# Questions about a minibinder for a HicB-like antitoxin

The target is a HicB-like antitoxin of toxin-antitoxin system domain-containing protein, from Pseudomonadota.

Target sequence: MRYAIVIERAGNNFSGYVPDLPGCVATGATVEETETELLSAIQFHLEGLREDGVAAPAAESIVEYVFVPAQPCAPGDAPQAARP

Starting binder, the first baseline: SRRARMKRAMEYLAQLLDLLKQVKSEPALTAAIKQDLSNQLSDTMAATQSLIREIKEGVSAEESERRLAEFKKFIEDFAKKLAATVEEEKKKQQ

Predicted starting complex, target first:
Amino acid sequence: MRYAIVIERAGNNFSGYVPDLPGCVATGATVEETETELLSAIQFHLEGLREDGVAAPAAESIVEYVFVPAQPCAPGDAPQAARP
Amino acid sequence: SRRARMKRAMEYLAQLLDLLKQVKSEPALTAAIKQDLSNQLSDTMAATQSLIREIKEGVSAEESERRLAEFKKFIEDFAKKLAATVEEEKKKQQ
């Protein structure tokens, strides 16, 4: 089973969370360390759910990058002023 | 219990992450202020992560409870500081 994770720069470090497991978070000095800590956090979270007799949430989240085209100026503005 | 303290540490780390998201997404804050506030959060997040590891390794309940209380206070104080900073920055834009 795979859970989507999100890792962000957090000031001097990195932090991570699991969209499908609220409260499942970690931080670390590098992306790799953060991933390692986040795996440990996932395991702890799932263990707690099992001990409580609660089914693990489904891995439903998908993380994707999308292309955002350059935004033109509002209609009526000087054409292409925001474009090089 | 150890499990309960671990759960609380994870909850505080999640609250710190939520504050970080608020800082990053707040339009009233300049990039410099966002960076400074994010650095303050990251320091406490690192300390919270370290406590999570230490609880797994058997740190005393007394020490872990003391540090959990410190993190709770930091979170409360930071939330107040963030609100005040946002208000001050909005006034500068007037």
């Amino acid at each position: 089973m795979r859970y989507a994770i999100v890792i962000e720069r957090a000031g001097n470090n990195f932090s991570g969370y699991v969209p499908d497991l609220p409260g499942c978070v970690a931080t670390g000095a590098t992306v790799e360390e953060t991933e390692t800590e986040l795996l440990s956090a996932i395991q702890f979270h799932l263990e707690g759910l099992r001990e409580d007799g609660v089914a693990a949430p489904a891995a439903e989240s998908i993380v994707e990058y999308v292309f955002v085209p350059a935004q033109p100026c509002a209609p009526g503005d000087a054409p292409q002023a925001a474009r090089p | 219990s150890r499990r309960a303290r671990m759960k609380r540490a994870m909850e505080y780390l999640a609250q710190l992450l939520d504050l970080l998201k608020q800082v990053k997404s707040e339009p009233a804050l300049t990039a410099a202020i966002k960076q400074d506030l994010s650095n303050q959060l990251s320091d406490t997040m690192a300390a919270t992560q370290s406590l999570i590891r230490e609880i797994k390794e058997g740190v005393s309940a007394e020490e872990s409870e003391r540090r959990l209380a410190e993190f709770k206070k930091f979170i409360e104080d930071f939330a107040k500081k963030l609100a005040a900073t946002v208000e001050e920055e909005k006034k500068k834009q007037q």

Nobody has made or tested any of these binders; the structures and the effects on binding are all computed predictions.

1. On helix 2, the binder's Q49 lies against the target's A26, T27 and E37 and H-bonds to the backbone of T27, while R53 forms a salt bridge with E37. I'm planning to introduce Q49F + R53Y. What happens to binding? It is predicted to decrease sharply, so the baseline stays. The model can't place either new side chain reliably, leaving no contacts to read. Phenylalanine can't replace glutamine's H-bond and tyrosine has no positive charge for E37, which may be why, though the two swaps can't be judged separately.

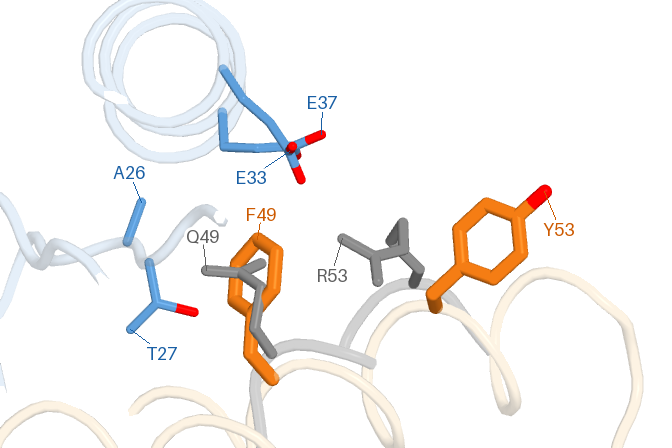
Close-up of Q49F + R53Y, with the old side chains in gray, the new ones in orange and the target's A26, T27, E33 and E37 in blue. Dashes in these pictures mark polar contacts in a single prediction; the text counts only contacts that most of the models share.

2. L17, on helix 1, sits against the target's S15 and V25, and R53 holds its salt bridge with E37. Is the L17Y + R53L variant a weaker or stronger partner for the target? Apparently neither: the prediction is about level, and the baseline stays. Y17 now reaches E8, S15, G16, Y17 and V25 of the target, with an H-bond to E8, but L53 hardly meets E37. The wider contact of the tyrosine is probably offset by the lost charge pairing and by smaller losses around the binder's M10, S42 and Q49.

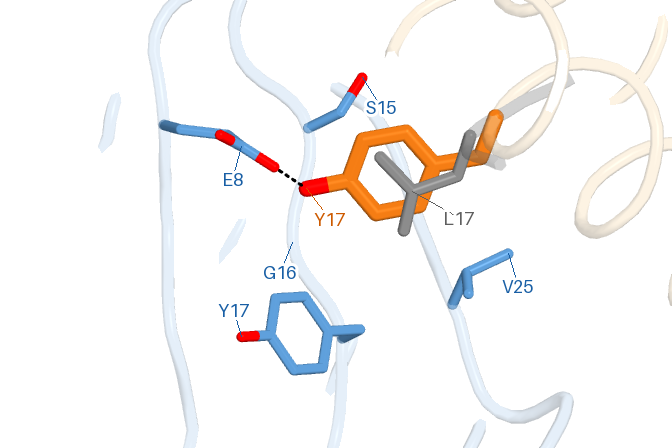
Close-up of L17Y, with the target's E8, S15, G16, Y17 and V25.

3. K7, on helix 1, only grazes the target's F44, whereas Q49 touches A26, T27 and E37 and H-bonds to the backbone of T27. Does the K7Q + Q49E variant bind the target less well than the baseline? Yes, far less well by the prediction, and the baseline stays. Q7 still only grazes F44. E49 keeps its place against T27 and E37 but loses the H-bond, and the binder's M45 drops its contact with T27. A likely reason is repulsion, since the swap sets a negative charge close to the target's own negative E37.

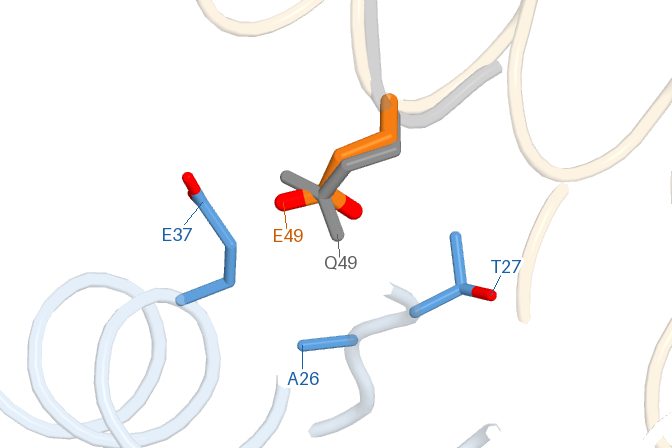
Close-up of Q49E, with the target's A26, T27 and E37.

4. Near the end of helix 1, K24 H-bonds to the backbone of the target's R9; at the start of helix 2, N39 lightly meets G11 and N12. I'm planning to introduce K24R + N39R. What happens to binding? It is predicted to stay put, and the baseline is kept. R24 makes the same H-bond to the backbone of R9, and R39 still has only a slight touch on N12. Elsewhere the binder's K21 gains a salt bridge with E8. Lysine and arginine are both long and positively charged, which probably explains why position 24 tolerates the exchange.

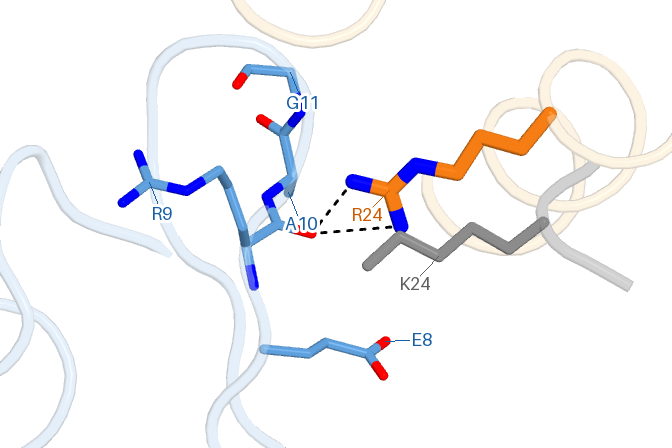
Close-up of K24R, with the target's E8, R9, A10 and G11.

5. Two helix 2 residues have only light contacts: N39 with the target's G11 and N12, and A46 with N13 and T27. Is the N39D + A46Q variant a weaker or stronger partner for the target? Neither, as far as the prediction can tell, so the baseline stays. D39 gains an H-bond to N12, and Q46 settles against N13. Against that, the binder's S42 loses its H-bond to the backbone of N12, and M45 loses T27. The new polar contacts seem to be paid for by losses next door.

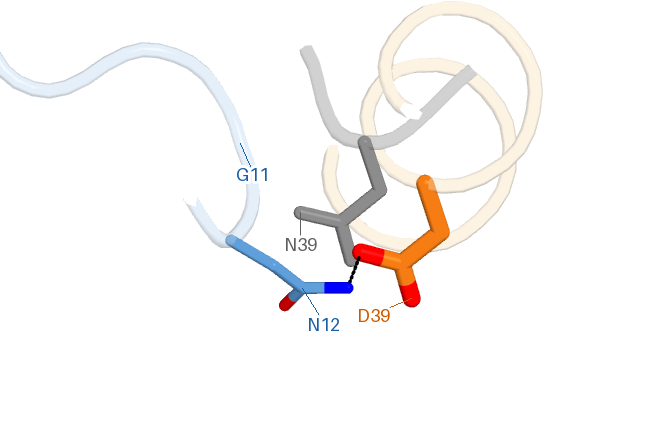
Close-up of N39D, with the target's G11 and N12.

6. L13 on helix 1 rests on the target's V25 and A26. On helix 2, M45 covers T27, A46 lightly meets N13 and T27, and R53 pairs with E37. Does the L13I + M45L + A46Q + R53H variant bind the target less well than the baseline? Yes, it is predicted to be weaker, and the baseline stays. I13 keeps V25 but not A26, L45 still covers T27, Q46 adds nothing, and H53 has no lasting contact. K24 also loses its H-bond to the backbone of R9. Losing the salt bridge to E37 is a plausible cause, but four swaps came together.

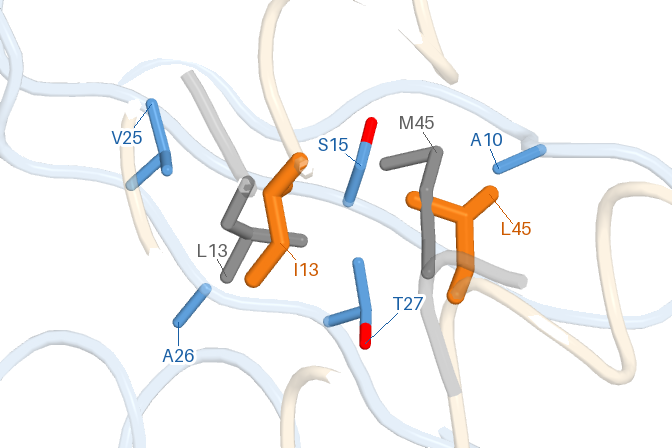
Close-up of L13I + M45L, with the target's A10, S15, V25, A26 and T27.

7. K21 on helix 1 lies loosely near the target's E8 and Y17, and N39 near G11 and N12; D43 on helix 2 and I75 on helix 3 don't touch the target. I'm planning to introduce K21Q + N39D + D43N + I75A. What happens to binding? No real change is predicted, and the baseline stays. Q21 gains an H-bond to E8, D39 keeps its light touch, and the other two remain out of contact. Meanwhile the binder's S42 loses its H-bonds to the backbone of A10 and N12, which may cancel the gain.

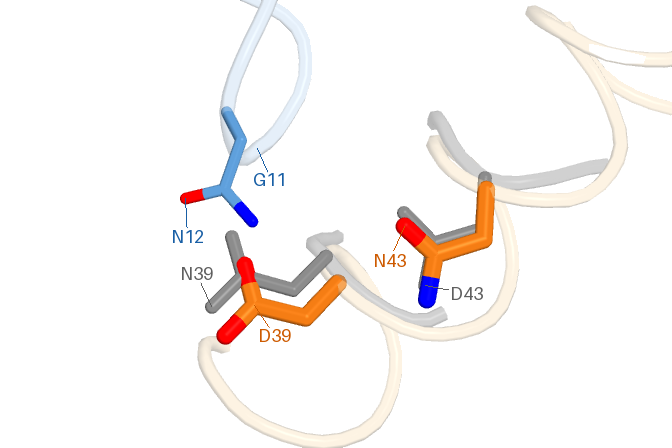
Close-up of N39D + D43N, with the target's G11 and N12.

8. At the start of helix 1, R3 forms salt bridges with the target's E51 and D52 and H-bonds to the backbone of G48, while K21 sits loosely near E8 and Y17. Is the R3Y + K21R variant a weaker or stronger partner for the target? Much weaker, by the prediction, so the baseline stays. Y3 lies against G48, L49 and D52, and R21 gains a salt bridge with E8 and contact with Y17. The likely cost is at position 3, where a neutral tyrosine can't pair with the acids, though the swaps weren't separated.

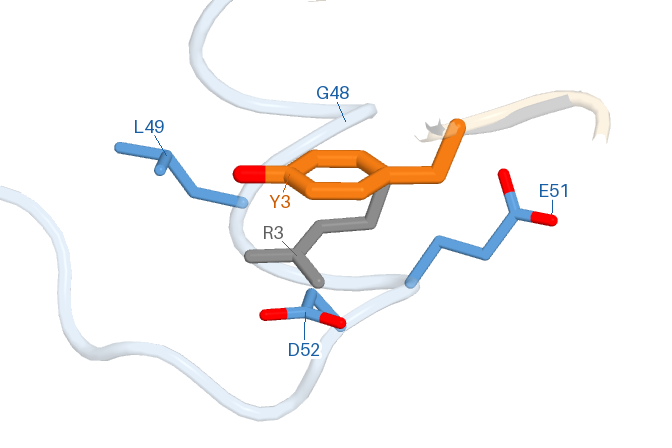
Close-up of R3Y, the old binder laid onto the new pose, with the target's G48, L49, E51 and D52.

9. Q49 H-bonds to the backbone of the target's T27 and touches A26, T27 and E37; R53 pairs with E37. Does the Q49F + R53H variant bind the target less well than the baseline? Yes, the prediction is far worse, and the baseline stays. F49 still lies against A26 and E37, and H53 makes an H-bond to E37, so the site isn't empty. But the H-bond to T27 is gone, and the binder's M10 loses F44. Phenylalanine's lack of H-bonding groups at 49 is a likely part of the problem.

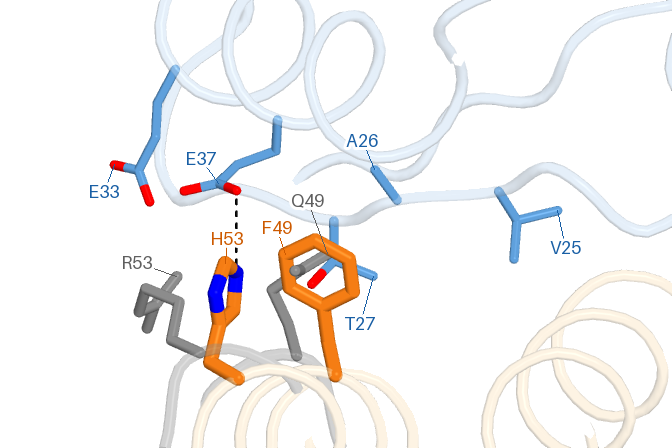
Close-up of Q49F + R53H, with the target's V25, A26, T27, E33 and E37.

10. Four helix 1 residues are in play: M10 against the target's A41 and F44, L13 against V25 and A26, A14 against V25, and K24 with its H-bond to the backbone of R9. I'm planning to introduce M10A + L13I + A14I + K24S. What happens to binding? It is predicted to hold about level, and the baseline stays. A10 shifts to a faint touch on G23 and V25, I13 and I14 both rest on V25, and S24 reaches nothing. The contacts don't explain why so many losses cost so little.

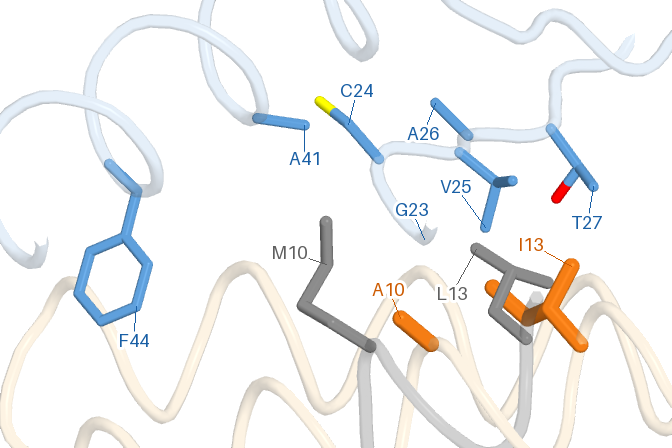
Close-up of M10A + L13I, with the target's G23, C24, V25, A26, T27, A41 and F44.

11. M6 on helix 1 covers the target's F44, and P27, in a loop, touches nothing on the target. Is the M6R + P27E variant a weaker or stronger partner for the target? Neither, it appears from the prediction; the baseline stays. R6 still covers F44 and adds an H-bond to S40, while E27 stays clear of the target. The binder's S42 loses its H-bond to the backbone of N12. Arginine is long enough to lie on an aromatic ring and polar enough to H-bond, which probably lets it stand in for methionine.

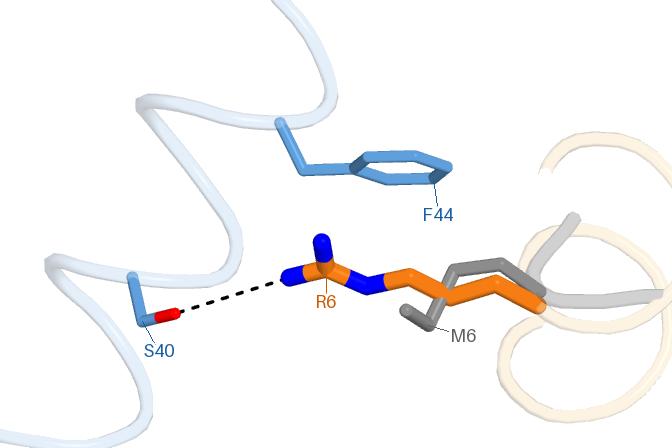
Close-up of M6R, with the target's S40 and F44.

12. R3 pairs with the target's E51 and D52 and H-bonds to the backbone of G48, M6 covers F44, K21 lies loosely by E8 and Y17, and S38, at the start of helix 2, brushes G11. Does the R3G + M6I + K21E + S38D variant bind the target less well than the baseline? Yes, less well by the prediction, and the baseline stays. I6 keeps F44, but G3 has only a faint touch there, and E21 and D38 hold no contact. Swapping positive charge for none at 3, and for negative at 21, probably suits the acidic residues nearby poorly.

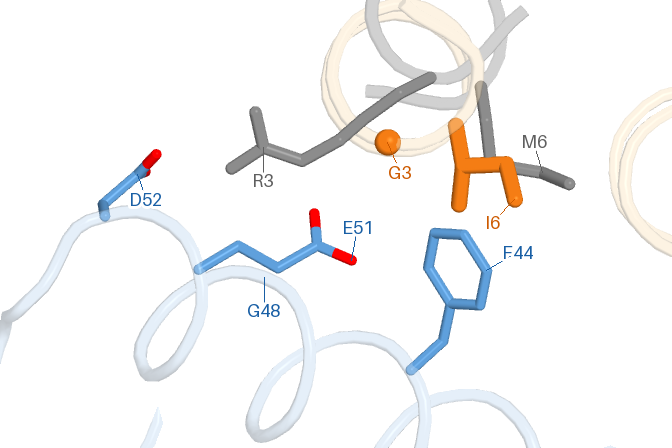
Close-up of R3G + M6I, with the target's F44, G48, E51 and D52.

13. N39 and A46 make light contacts, with the target's G11 and N12 and with N13 and T27; A28, in a loop, and T85, on helix 3, make none. I'm planning to introduce A28V + N39D + A46Q + T85I. What happens to binding? It is predicted to decrease, and the baseline stays. D39 loses its contact, Q46 only brushes N13, and V28 and I85 remain away from the target. The binder's K24 and S42 lose their H-bonds to the backbone of R9 and A10. Those losses fit the result, but which swap causes them is unclear.

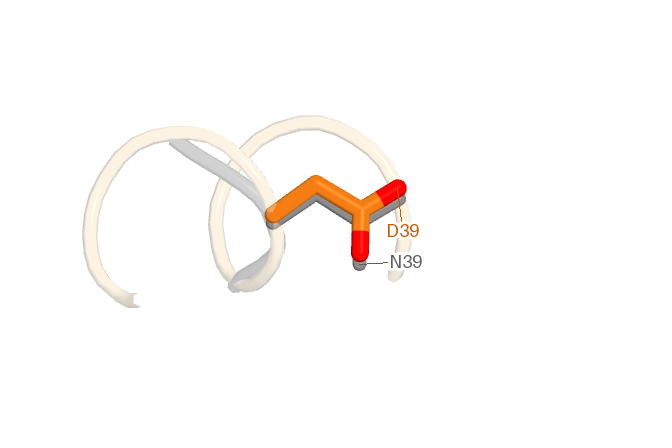
Close-up of N39D, the old binder laid onto the new pose, with no target residue close enough to be drawn.

14. M10 lies against the target's A41 and F44, and K21 hovers near E8 and Y17. Is the M10Q + K21Q variant a weaker or stronger partner for the target? Stronger, according to the prediction, so it becomes the new baseline. Q10 keeps F44 but gives up A41, Q21 makes an H-bond to E8, and the binder's R3 gains a salt bridge with E47. Glutamine's polar side chain suits an H-bond to an acid like E8. Still, K21Q was also present in a variant that only drew level, so the credit can't be assigned.

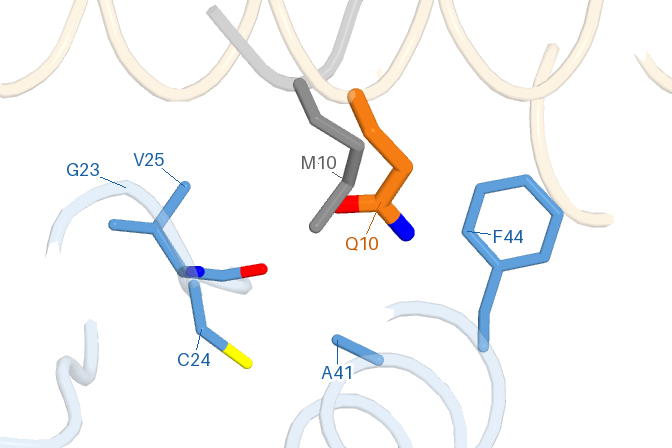
Close-up of M10Q, with the target's G23, C24, V25, A41 and F44.

15. In this baseline, Q10 covers the target's F44, A14 touches G23, K24 pairs with E8 and H-bonds to the backbone of R9, and R53 pairs with E33 and E37. Does the Q10F + A14G + K24R + R53L variant bind the target less well than the baseline? Yes, the prediction is weaker, and the baseline stays. F10 gains A41 beside F44, but G14 makes only a faint touch on V25, R24 keeps just the H-bond, and L53 merely lies against E37. The lost salt bridges probably outweigh the added aromatic contact.

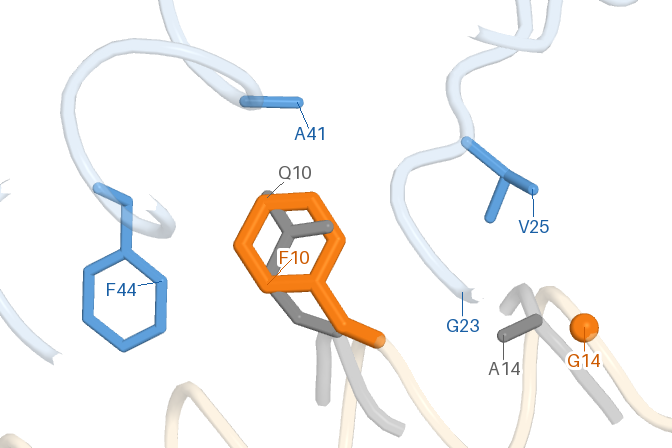
Close-up of Q10F + A14G, with the target's G23, V25, A41 and F44.

16. R3 touches the target's F44, E47 and E51 and pairs with both acids; Q10 rests on F44. I'm planning to introduce R3A + Q10R. What happens to binding? It is predicted to stay about the same, and the baseline is kept. A3 has little more than a brush with F44, while R10 covers A41 and F44 and H-bonds to S40. The binder's L17 also gains the target's Y17. The new contacts of R10 may make up for the salt bridges lost at position 3.

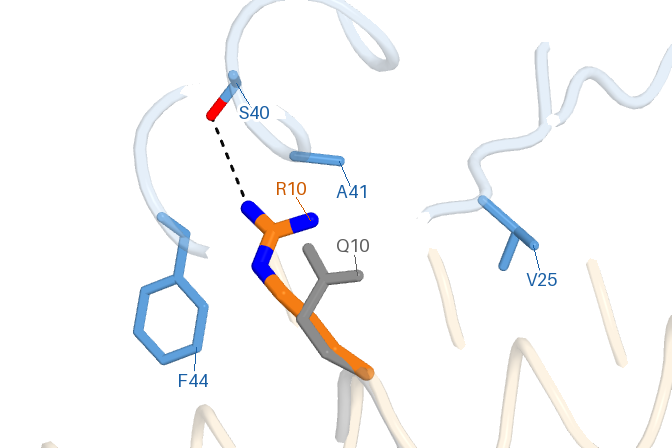
Close-up of Q10R, with the target's V25, S40, A41 and F44.

17. L17, midway along helix 1, rests on the target's V25, and R66, on helix 3, is away from the target. Is the L17F + R66K variant a weaker or stronger partner for the target? Stronger, the prediction says, so it becomes the new baseline. F17 spreads over S15, Y17 and V25, while K66 still makes no contact. The binder's S42 gains A10, though K56 loses its H-bond to S40. Phenylalanine's larger, aromatic side chain is the likely reason, since it covers more of the target than leucine did.

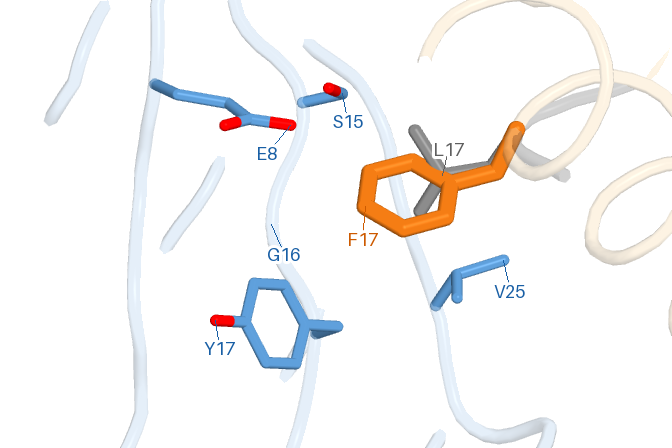
Close-up of L17F, with the target's E8, S15, G16, Y17 and V25.

18. K7 on helix 1 brushes the target's F44; on helix 2, S38 brushes G11, M45 covers T27, and K56 lies loosely by S40. Does the K7E + S38A + M45I + K56Y variant bind the target less well than the baseline? Yes, far less well by the prediction, and the baseline stays. None of the four new side chains has a dependable modelled position, so the contacts can't explain the drop. Reversing the charge at 7, on a binder that faces several acids, is one possible cause among four.

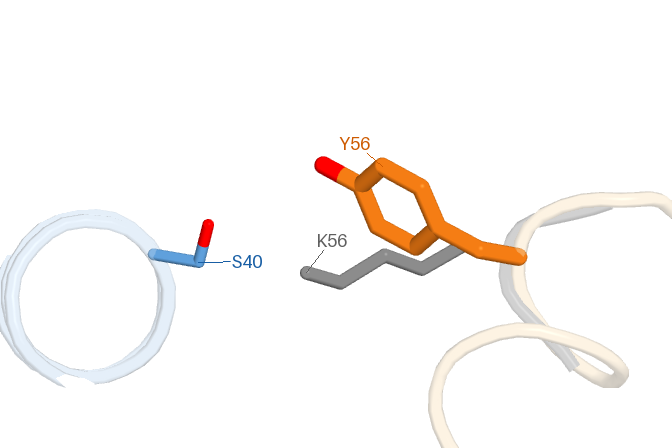
Close-up of K56Y, the variant laid onto the earlier design's pose, with the target's S40.

19. R3 touches the target's F44 and E51 and pairs with E51, while L16 on helix 1, T44 on helix 2 and F71 on helix 3 don't reach the target. I'm planning to introduce R3K + L16Q + T44D + F71I. What happens to binding? It is predicted to increase, and this variant becomes the new baseline. K3 forms salt bridges with both E47 and E51; Q16, D44 and I71 stay out of contact. Lysine keeps the positive charge these acids favor, but the other three swaps may also contribute in ways the contacts don't show.

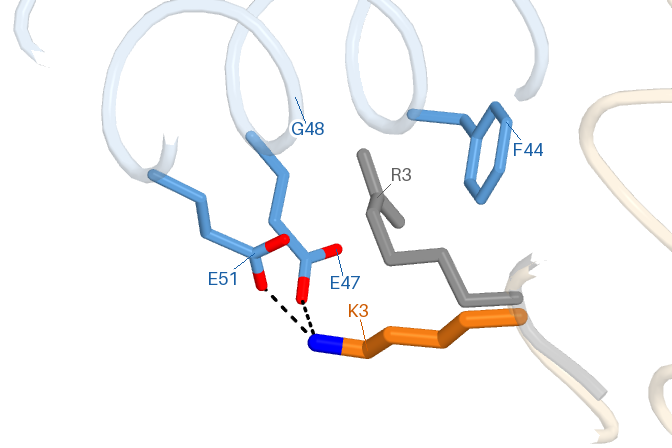
Close-up of R3K, with the target's F44, E47, G48 and E51.

The last variant is the best overall, predicted to be far stronger than the starting binder, with a confidently modelled interface.

Best design: SRKARMKRAQEYLAQQFDLLQQVKSEPALTAAIKQDLSNQLSDDMAATQSLIREIKEGVSAEESEKRLAEIKKFIEDFAKKLAATVEEEKKKQQ

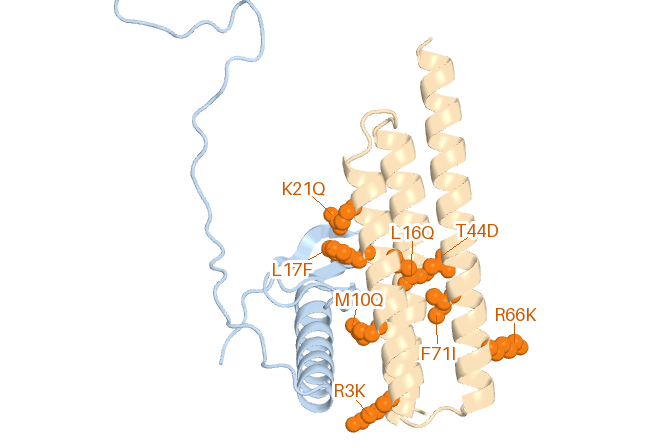
The whole final complex, with the target in pale blue, the binder in pale orange and the side chains that differ from the start as orange spheres.

So what does this target want from a binder? The predictions favor positive charge at both ends of the contact surface. At position 3, lysine or arginine can pair with the target's E47 and E51; tyrosine and glycine came with losses, though alanine held level beside Q10R. At 53, arginine pairs with E37, and no replacement there came with a gain. At 24, lysine and arginine both reach the backbone of R9, but even serine held level in one mixed variant.

Between them, the predictions favor a greasy strip on helix 1. Position 17 wants a broad side chain over S15, Y17 and V25, with phenylalanine the best seen. Position 13 keeps leucine on V25 and A26, and position 6 needs something that covers F44. Position 10 is more forgiving: glutamine is in the best design, and in that model it H-bonds to the backbone of V25. At 21, glutamine H-bonds to E8.

On helix 2, Q49 looks the least replaceable: it touches A26, T27 and E37 and H-bonds to the backbone of T27, and every variant that changed it fell far behind, always with a partner swap. S42, H-bonded to the backbone of A10, and M45, on T27, are worth keeping.

What to avoid is negative charge near the target's acids, especially at 49, and probably at 7 and 21, and a phenylalanine at 49. Because most swaps came in groups, these remain leanings to test singly.